# Side-chain changes in a minibinder against a bacterial acyl-CoA thioesterase

An arginine projects from a loop of this bacterial acyl-CoA thioesterase, offering a binder both a positive charge and a long flank to pack against. The work began with a 75-residue minibinder modelled over that loop.

Target: MTAEPPMFSHRLRVRYAEVDAQAVVYNAHYLMYYDIALVEYLRAQGLPEPATPPEPGRDFVVKRTSLEFDAPLRLDDLFDVTCRVARLGRSSITFALTIVRAGESTPCNRGEIIWVYTDMQQRRACPIPAHLRALLLGAATTSAPARP

Starting binder: MTEQEKEEIREEVIFWKEDYKANYPFNPDDPEERARMIEYTVREAVRDFFIINDDVTKEEVKAYARKTIEELLNQ

Here is the predicted structure of the unmutated complex.
Amino acid sequence: MTAEPPMFSHRLRVRYAEVDAQAVVYNAHYLMYYDIALVEYLRAQGLPEPATPPEPGRDFVVKRTSLEFDAPLRLDDLFDVTCRVARLGRSSITFALTIVRAGESTPCNRGEIIWVYTDMQQRRACPIPAHLRALLLGAATTSAPARP
Amino acid sequence: MTEQEKEEIREEVIFWKEDYKANYPFNPDDPEERARMIEYTVREAVRDFFIINDDVTKEEVKAYARKTIEELLNQ
Repeated sequence: MTAEPPMFSHRLRVRYAEVDAQAVVYNAHYLMYYDIALVEYLRAQGLPEPATPPEPGRDFVVKRTSLEFDAPLRLDDLFDVTCRVARLGRSSITFALTIVRAGESTPCNRGEIIWVYTDMQQRRACPIPAHLRALLLGAATTSAPARP
Repeated sequence: MTEQEKEEIREEVIFWKEDYKANYPFNPDDPEERARMIEYTVREAVRDFFIINDDVTKEEVKAYARKTIEELLNQ
């Protein structure tokens, strides 16, 4: 097994507006943290950002988001959001993301976001363009499909 | 399976067959390499199919994907 490149991470701090009456981050805001980090990941990789469709009439849409809540973030916590491409399908990208509080090694939250490249008029999945596929493969650290 | 679903899985099978050929050694006359190509292609095509679709049994889709890759390799 060859050495893996460093995993992307983006640092954030919990803001007052994000905590509930119990002084912890309300679960919906974890999606916001992941969306923020995902945009920064795309920027770092030179991939199209959400406001810049790769082709006219075709763009990625979010198909599925899953979160696992293992421990809470609290007001003023400093944390890192990691992001990698876990799988690249014909039409889909699966991003694996984690939140790790600064100074710790165990994720307090884990996320999976699946995007599907979609013809917006027909609302049907379509193949990821070859040049984007090449960029995504270059960014992936563990996403190559295993041989049977 | 609907005709649209059959077309979708066929497109997936074609894509993953070409992906295998682009990334792995493949001699279609070697039974072991042929089997690895088939298993890779079926696995990835079925996985992609079920990202989008959920109204069909996994066994039915897997069987159709296998039939499709076997037909393509016999051409």

All structures and binding effects described here were computed, and none was measured.

The binder's first helix faced the target's Arg90, while its second ran past Arg87 and the tail from Pro145 to Pro148. Each step changed the best design so far and was compared with it.

## 1. E39D and R43Y

Binder Glu39 lay against target Pro148, and binder Arg43 hydrogen-bonded to the backbone of target Ala146. Our model estimated that changing both diminished binding. Neither replacement found a steady partner, and the binder's Tyr24 and Tyr40 lost contacts with the tail, suggesting a looser hold there.

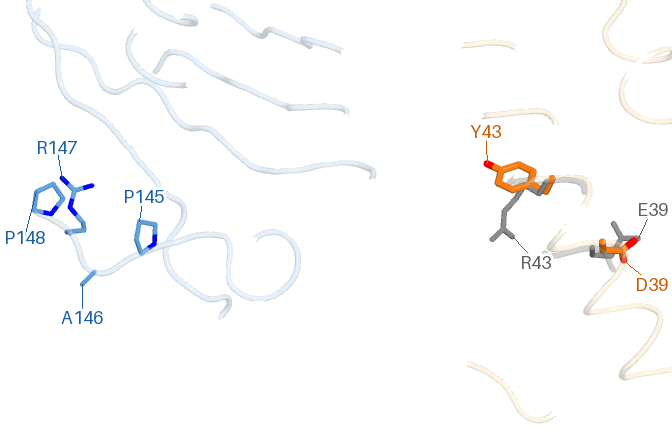
R43Y and E39D near the target's Pro145 to Pro148, with old side chains gray, new ones orange and target residues blue. Throughout, dashed lines are the polar contacts of just the one model drawn; the text goes by what most predictions agree on, which may be fewer bonds.

## 2. R36E, D48Q and I52L

Binder Arg36 sat near target Arg147, and binder Ile52 touched target Ala125. Binder Asp48 formed a salt bridge with target Arg87, rested on Gly89 and hydrogen-bonded to the Arg90 backbone. The variant was predicted to be a far weaker binder. Glu36 paired with target Arg147, Leu52 added target Val116, and Gln48 bonded to target Ser91 and Ser92 instead. Losing the aspartate's charge and backbone bond probably outweighed these gains.

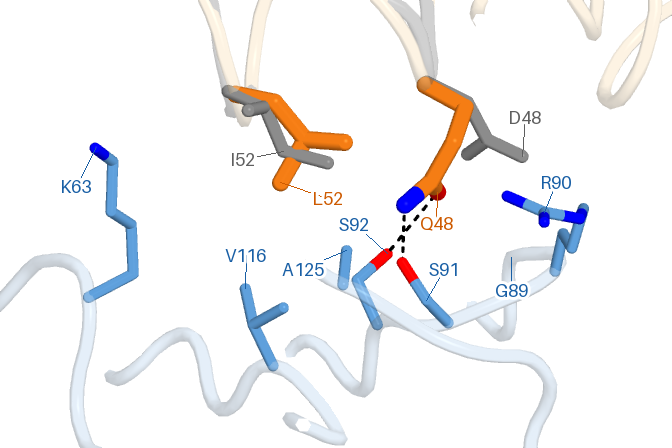
D48Q and I52L with the target's Gly89 to Ser92, Val116 and Ala125.

## 3. W16Y, D48K and F50R

Binder Trp16 covered target Gly89 and Pro145, Asp48 held the Arg87 salt bridge, and Phe50 grazed target Arg64. With these changes in place, predicted binding was far weaker. No reliable bound arrangement emerged. Repulsion between the added positive charges and the target's arginines was a plausible cause.

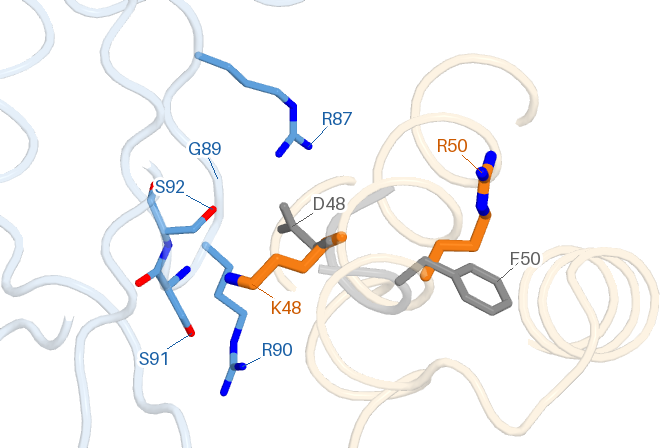
D48K and F50R overlaid on the earlier pose, near target Arg87 and Gly89 to Ser92.

## 4. Y24W and A45V

The binder's loop residue Tyr24 bonded to the backbone of target Pro145 and lay against Arg147; binder Ala45 had no lasting contact. The variant was predicted to engage the target about as strongly as the starting design, which was kept. Trp24 spread over target Pro145, Ala146 and Arg147, while Val45 found no partner and binder Ile51 left target Ser92. Broader packing may have offset the lost hydrogen bond.

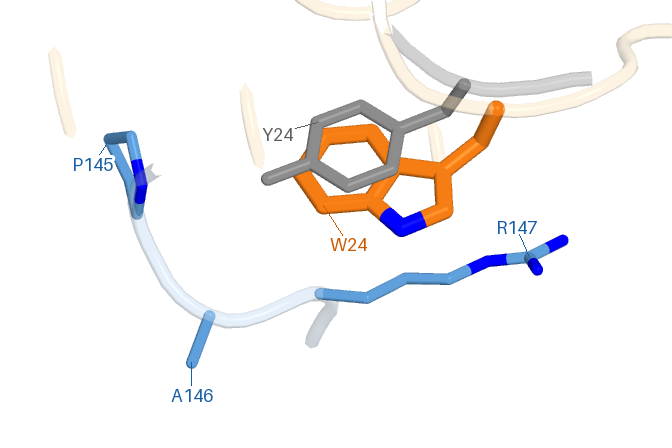
Y24W beside target Pro145, Ala146 and Arg147.

## 5. E11V, R47Q and D48E

Binder Glu11 paired with target Arg90, while binder Arg47 and Asp48 both met target Arg87, one with like charge and one with opposite. Our model estimated that these changes reduced binding. Gln47 hydrogen-bonded to Arg87, and Glu48 kept the aspartate's contacts while adding bonds to target Ser91 and Ser92. Val11 merely touched Arg90. The lost salt bridge, or a poorer fit of the longer acid, could have been responsible.

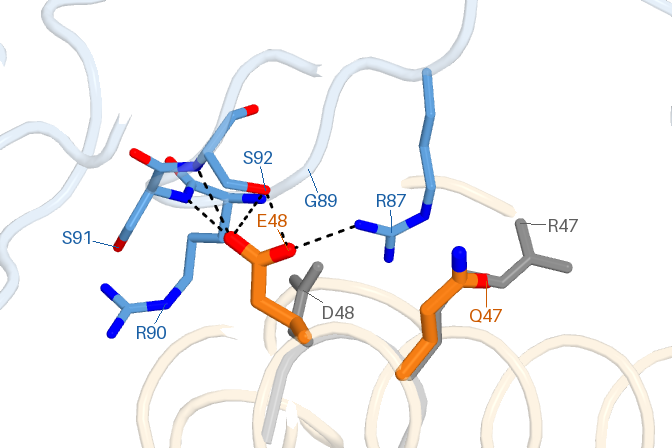
D48E and R47Q with target Arg87 and Gly89 to Ser92.

## 6. E12D, I52L and N53H

Binder Glu12 lay along target Arg90 and paired with its charge, Ile52 touched target Ala125, and Asn53 had no steady partner. The variant was predicted to be a stronger binder, and all three changes were carried forward. Asp12 kept the salt bridge, His53 remained free, and Leu52 reached target Val116 as well as Ala125. Fuller nonpolar packing may have helped, although it had not rescued step 2.

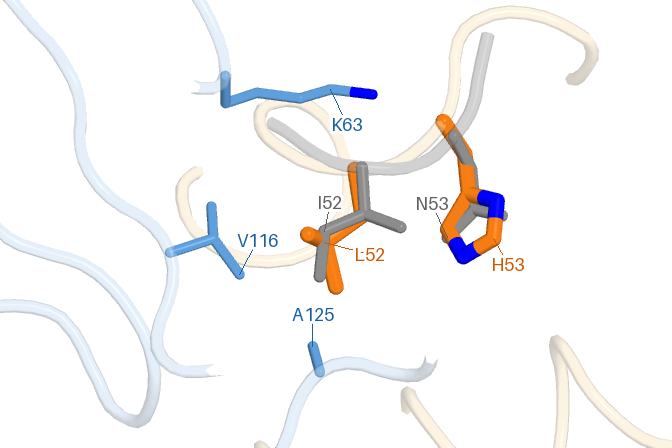
I52L and N53H near target Lys63, Val116 and Ala125.

## 7. Q4K, D48Q and L52F

Binder Gln4 brushed target Arg124, Asp48 gripped target Arg87 and the Arg90 backbone, and Leu52 covered target Val116 and Ala125. With these changes, computed binding was much weaker than for the best design so far. The model could not place the binder confidently. Removal of the aspartate, shared with step 2, was a likely cause, though the bulky phenylalanine may have contributed.

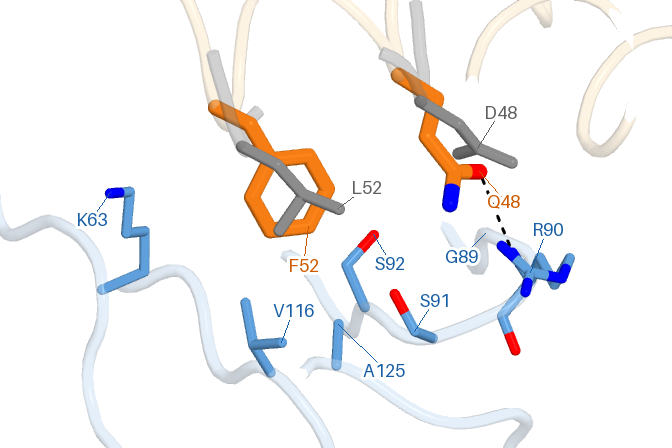
D48Q and L52F with the target's Gly89 to Ser92, Val116 and Ala125.

## 8. Q4R, Y24W and F50L

Binder Gln4 and Phe50 only skimmed target Arg124 and Arg64, respectively, and binder Tyr24 now rested on target Pro148. The variant was predicted to engage the target more strongly and became the best design so far. Binder Trp24 and Tyr20 both settled against target Arg147, and binder Trp16 against target Pro145. Arg4 neared the like-charged Arg124, and Leu50 made no steady contact. Aromatic rings suit arginine's flat, charged end, but Y24W had brought no net gain in step 4, so the credit remained uncertain.

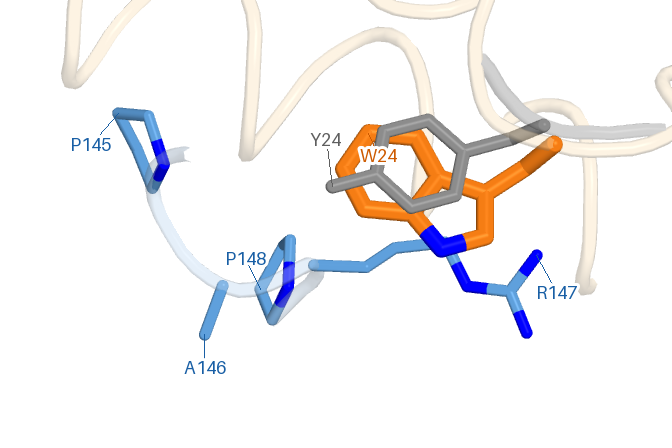
Y24W beside the target's Pro145 to Pro148.

## 9. R4E and R47L

Binder Arg4 and Arg47 each faced a like charge, target Arg124 and Arg87, respectively. Our model estimated that replacing them left binding essentially unchanged, and neither change was kept. Glu4 formed a salt bridge with Arg124, and Leu47 lay against Arg87. The contacts did not explain why better charge matching brought no benefit.

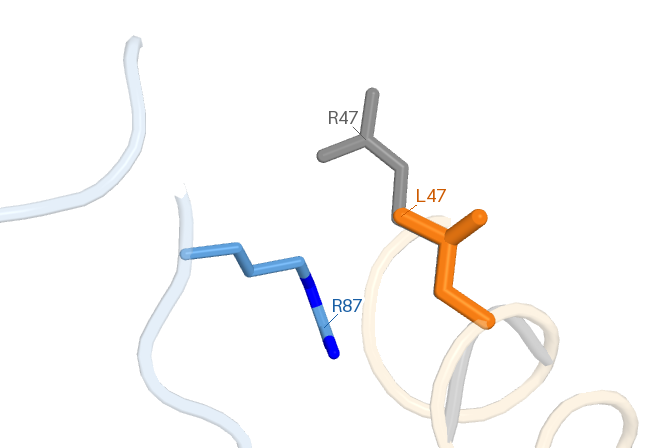
R47L next to target Arg87.

## 10. D12Y, E39Y and Y40N

Binder Asp12 paired with target Arg90, Glu39 touched target Pro148, and Tyr40 covered target Pro145, Ala146 and Pro148. The variant was predicted to be a weaker binder. Tyr12 leaned on Arg90 without a salt bridge, Tyr39 and Asn40 lacked steady contacts, and binder Trp16 and Glu44 left target Pro145. A small amide probably could not replace the ring's packing against prolines.

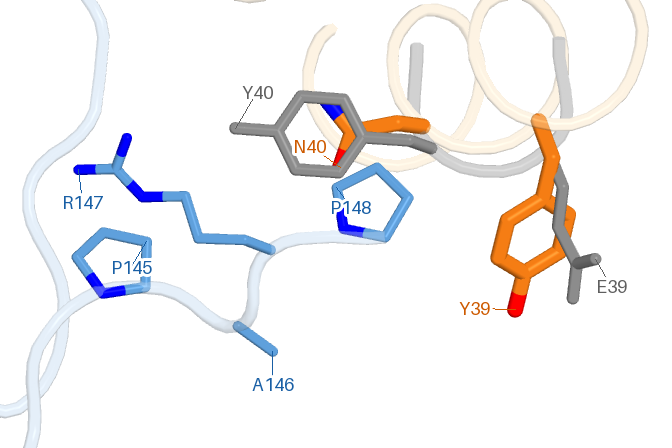
Y40N and E39Y near the target's Pro145 to Pro148.

## 11. E39N and R43E

Binder Glu39 touched target Pro148, and Arg43 bonded to the backbone of target Ala146. With both changed, modelled binding was about the same, and the best design so far was retained. Neither new residue held the target, but binder Tyr20 and Trp24 took up Pro148, and the backbone of binder Pro25 bonded to target Arg147. The tail apparently could be held in more than one way.

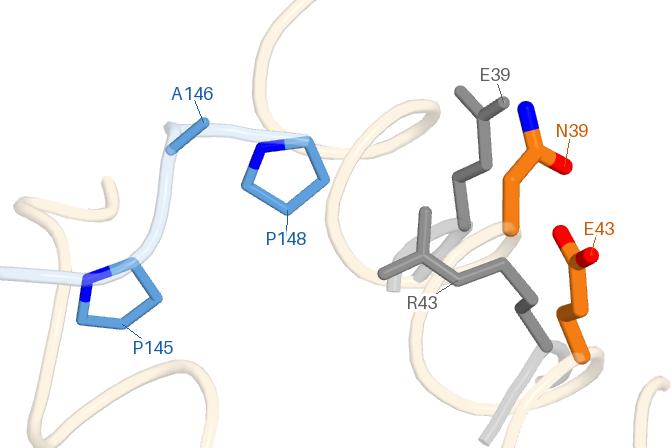
R43E and E39N near target Pro145, Ala146 and Pro148.

## 12. F15M, P25R and E39L

Binder Phe15 rested on target Arg90 and Arg133, Pro25 grazed target Arg147, and Glu39 touched target Pro148. The variant was predicted to engage the target far less strongly. Met15 still met both arginines and added target Gly89, whereas Arg25 and Leu39 found no partners and contacts along the tail shifted. Losing the aromatic ring or the loop-stiffening proline may have mattered, but the contacts did not explain so large a drop.

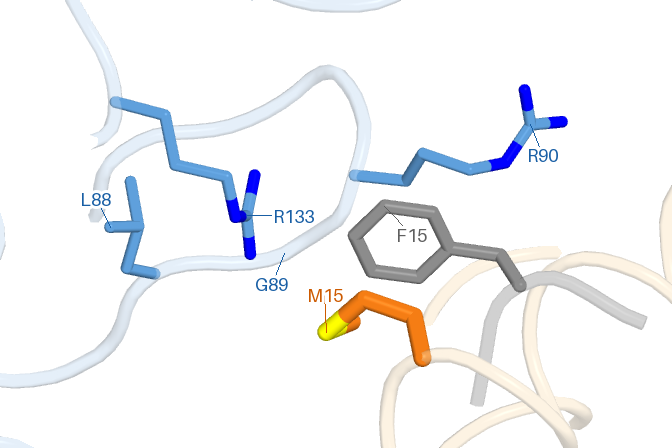
F15M with target Leu88, Gly89, Arg90 and Arg133.

## 13. E11P, F15E and E39R

Binder Glu11 paired with target Arg90, Phe15 spanned target Arg90 and Arg133, and Glu39 lay on target Pro148. Our model estimated that these changes sharply diminished binding. Pro11 only packed against Arg90, Glu15 gained a salt bridge there but lost Arg133, and Arg39 had no steady partner. Proline may also have distorted the first helix.

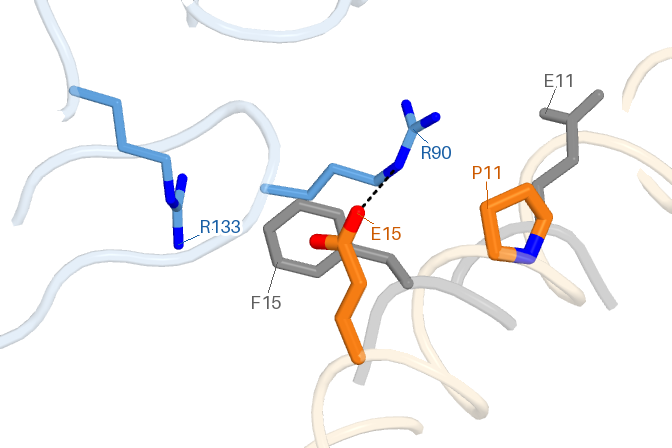
F15E and E11P near target Arg90 and Arg133.

## 14. R4D, R43W and D48W

Binder Arg4 sat near target Arg124, Arg43 bonded to target Ala146, and Asp48 held target Arg87 and the Arg90 backbone. The variant was predicted to be a much weaker binder. It yielded no dependable complex. Since steps 9 and 11 had tolerated changes at positions 4 and 43, suspicion fell mainly on the large, uncharged Trp48.

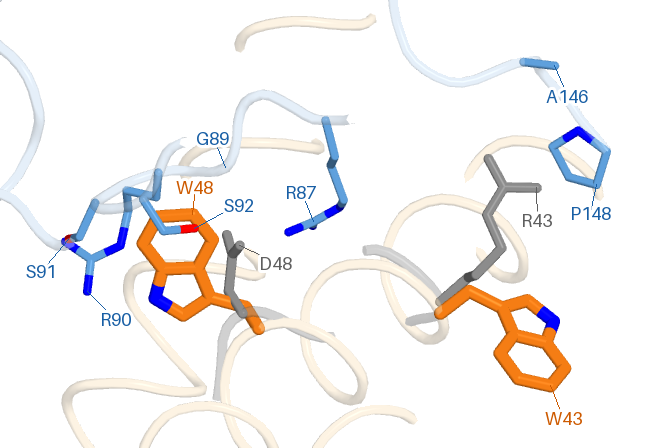
D48W and R43W overlaid on the earlier pose, near target Arg87, Gly89 to Ser92, Ala146 and Pro148.

## 15. E8D, Y20K and E39D

Binder Glu8 skimmed target Arg90, Tyr20 lay against target Arg147, and Glu39 touched target Pro148. With these changes in place, predicted binding was weaker. Asp8 stayed marginal, Lys20 and Asp39 made no steady contact, and binder Trp24 also left Arg147. Exchanging a ring for a positive charge beside that arginine probably loosened the tail.

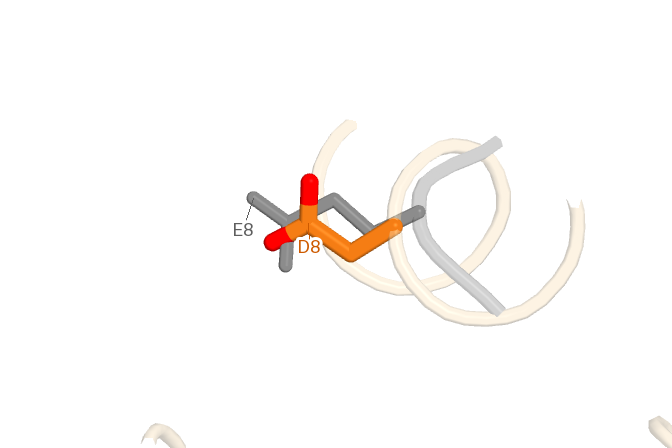
E8D, with no target residue close enough to be drawn.

## 16. E44I, R47L and L52F

Binder Glu44 held target Arg87 through a salt bridge and a backbone hydrogen bond, and touched Pro145. Binder Arg47 also lay against Arg87, while Leu52 covered target Val116 and Ala125. The variant was predicted to engage the target far less strongly. Its bound position was uncertain. R47L had been tolerated in step 9, pointing to the lost acid or an oversized Phe52.

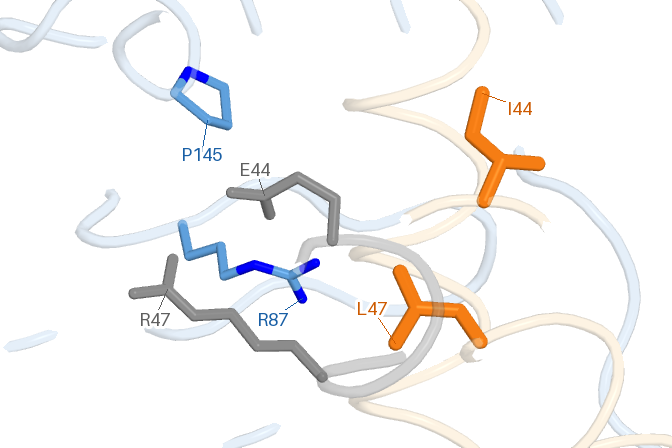
E44I and R47L overlaid on the earlier pose, near target Arg87 and Pro145.

## 17. R47I and F49I

Binder Arg47 pressed against the like-charged target Arg87, and binder Phe49 had no lasting target contact. Our model estimated that the changes boosted binding, and both were carried forward. Ile47 packed against Arg87, Ile49 stayed out of contact, and binder Ile51 gained target Ser92 and Ile114. Binder Asp12 traded its salt bridge with target Arg90 for packing. Because Leu47 had also removed the repulsion without a gain, a subtle reseating of the second helix seemed likelier than charge relief alone.

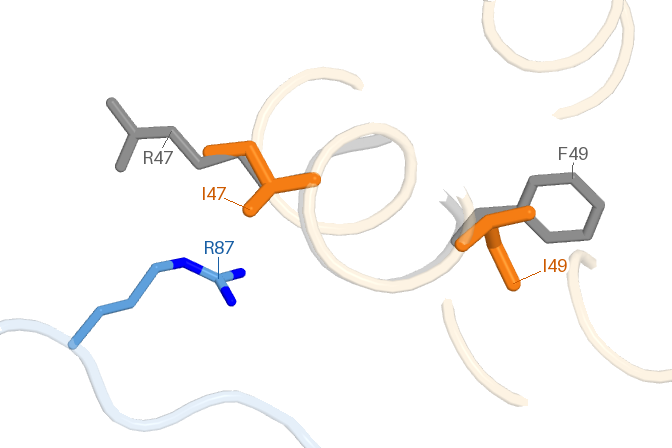
R47I and F49I near target Arg87.

## 18. F15D and W24Q

Binder Phe15 rested on target Arg90 and Arg133, and Trp24 on target Arg147. The variant was predicted to be a weaker binder than the best design so far. Asp15 paired with Arg90 but lost Arg133, Gln24 found no partner, and binder Glu39 and Tyr40 left target Pro148. An added salt bridge apparently could not compensate for removing both aromatic side chains.

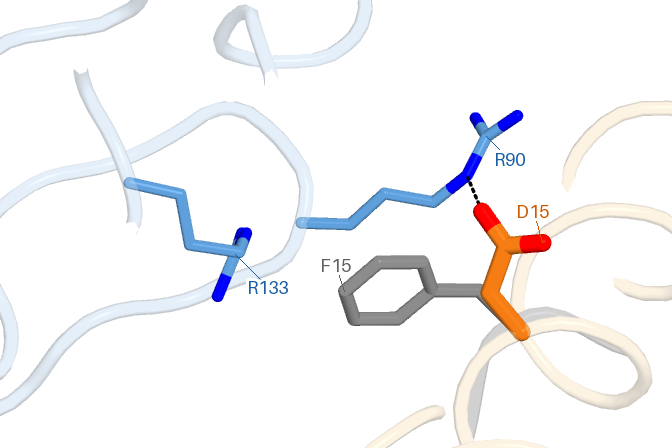
F15D near target Arg90 and Arg133.

## The resulting design and what the target favored

The best design overall came from step 17. It carried Q4R, E12D, Y24W, R47I, F49I, F50L, I52L and N53H, had a confidently modelled interface, and was predicted to bind far better than the start.

Final binder: MTEREKEEIREDVIFWKEDYKANWPFNPDDPEERARMIEYTVREAVIDILILHDDVTKEEVKAYARKTIEELLNQ

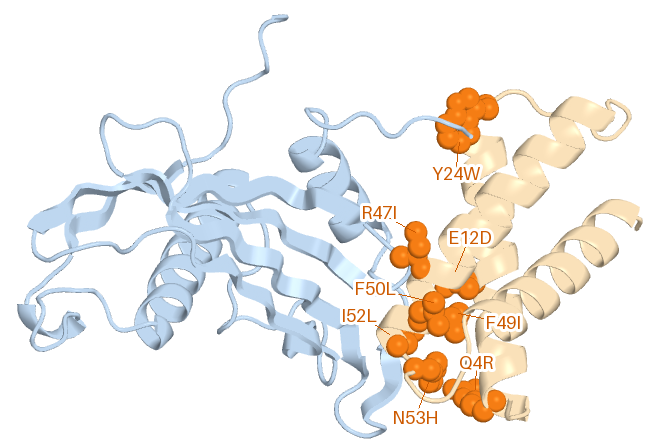
The final complex, with the target pale blue, the binder pale orange and side chains differing from the start as orange spheres.

Because changes came in groups, preferences at single positions were inferred. The predictions favored binder acids at the center of the site: Glu44 and Asp48 against target Arg87, with Asp48 also bonding to the Arg90 backbone, and Glu11 against Arg90. Every variant that replaced Asp48, even with glutamate, was predicted to bind less well.

Around these acids, the predictions favored aromatic binder residues: Phe15 on target Arg90 and Arg133, Trp16 on Gly89, Tyr20 and Trp24 on Arg147, and Tyr40 on Pro148. Medium-sized aliphatic binder residues suited the target's strands, with Ile47 on Arg87, Ile51 on Ser92 and Ile114, and Leu52 on Val116 and Ala125. Binder positions 4, 39 and 43 tolerated some substitutions.

The predictions weighed against removing the central acids, placing phenylalanine at binder position 52 or proline within the first helix, and giving up aromatic packing merely to add a salt bridge.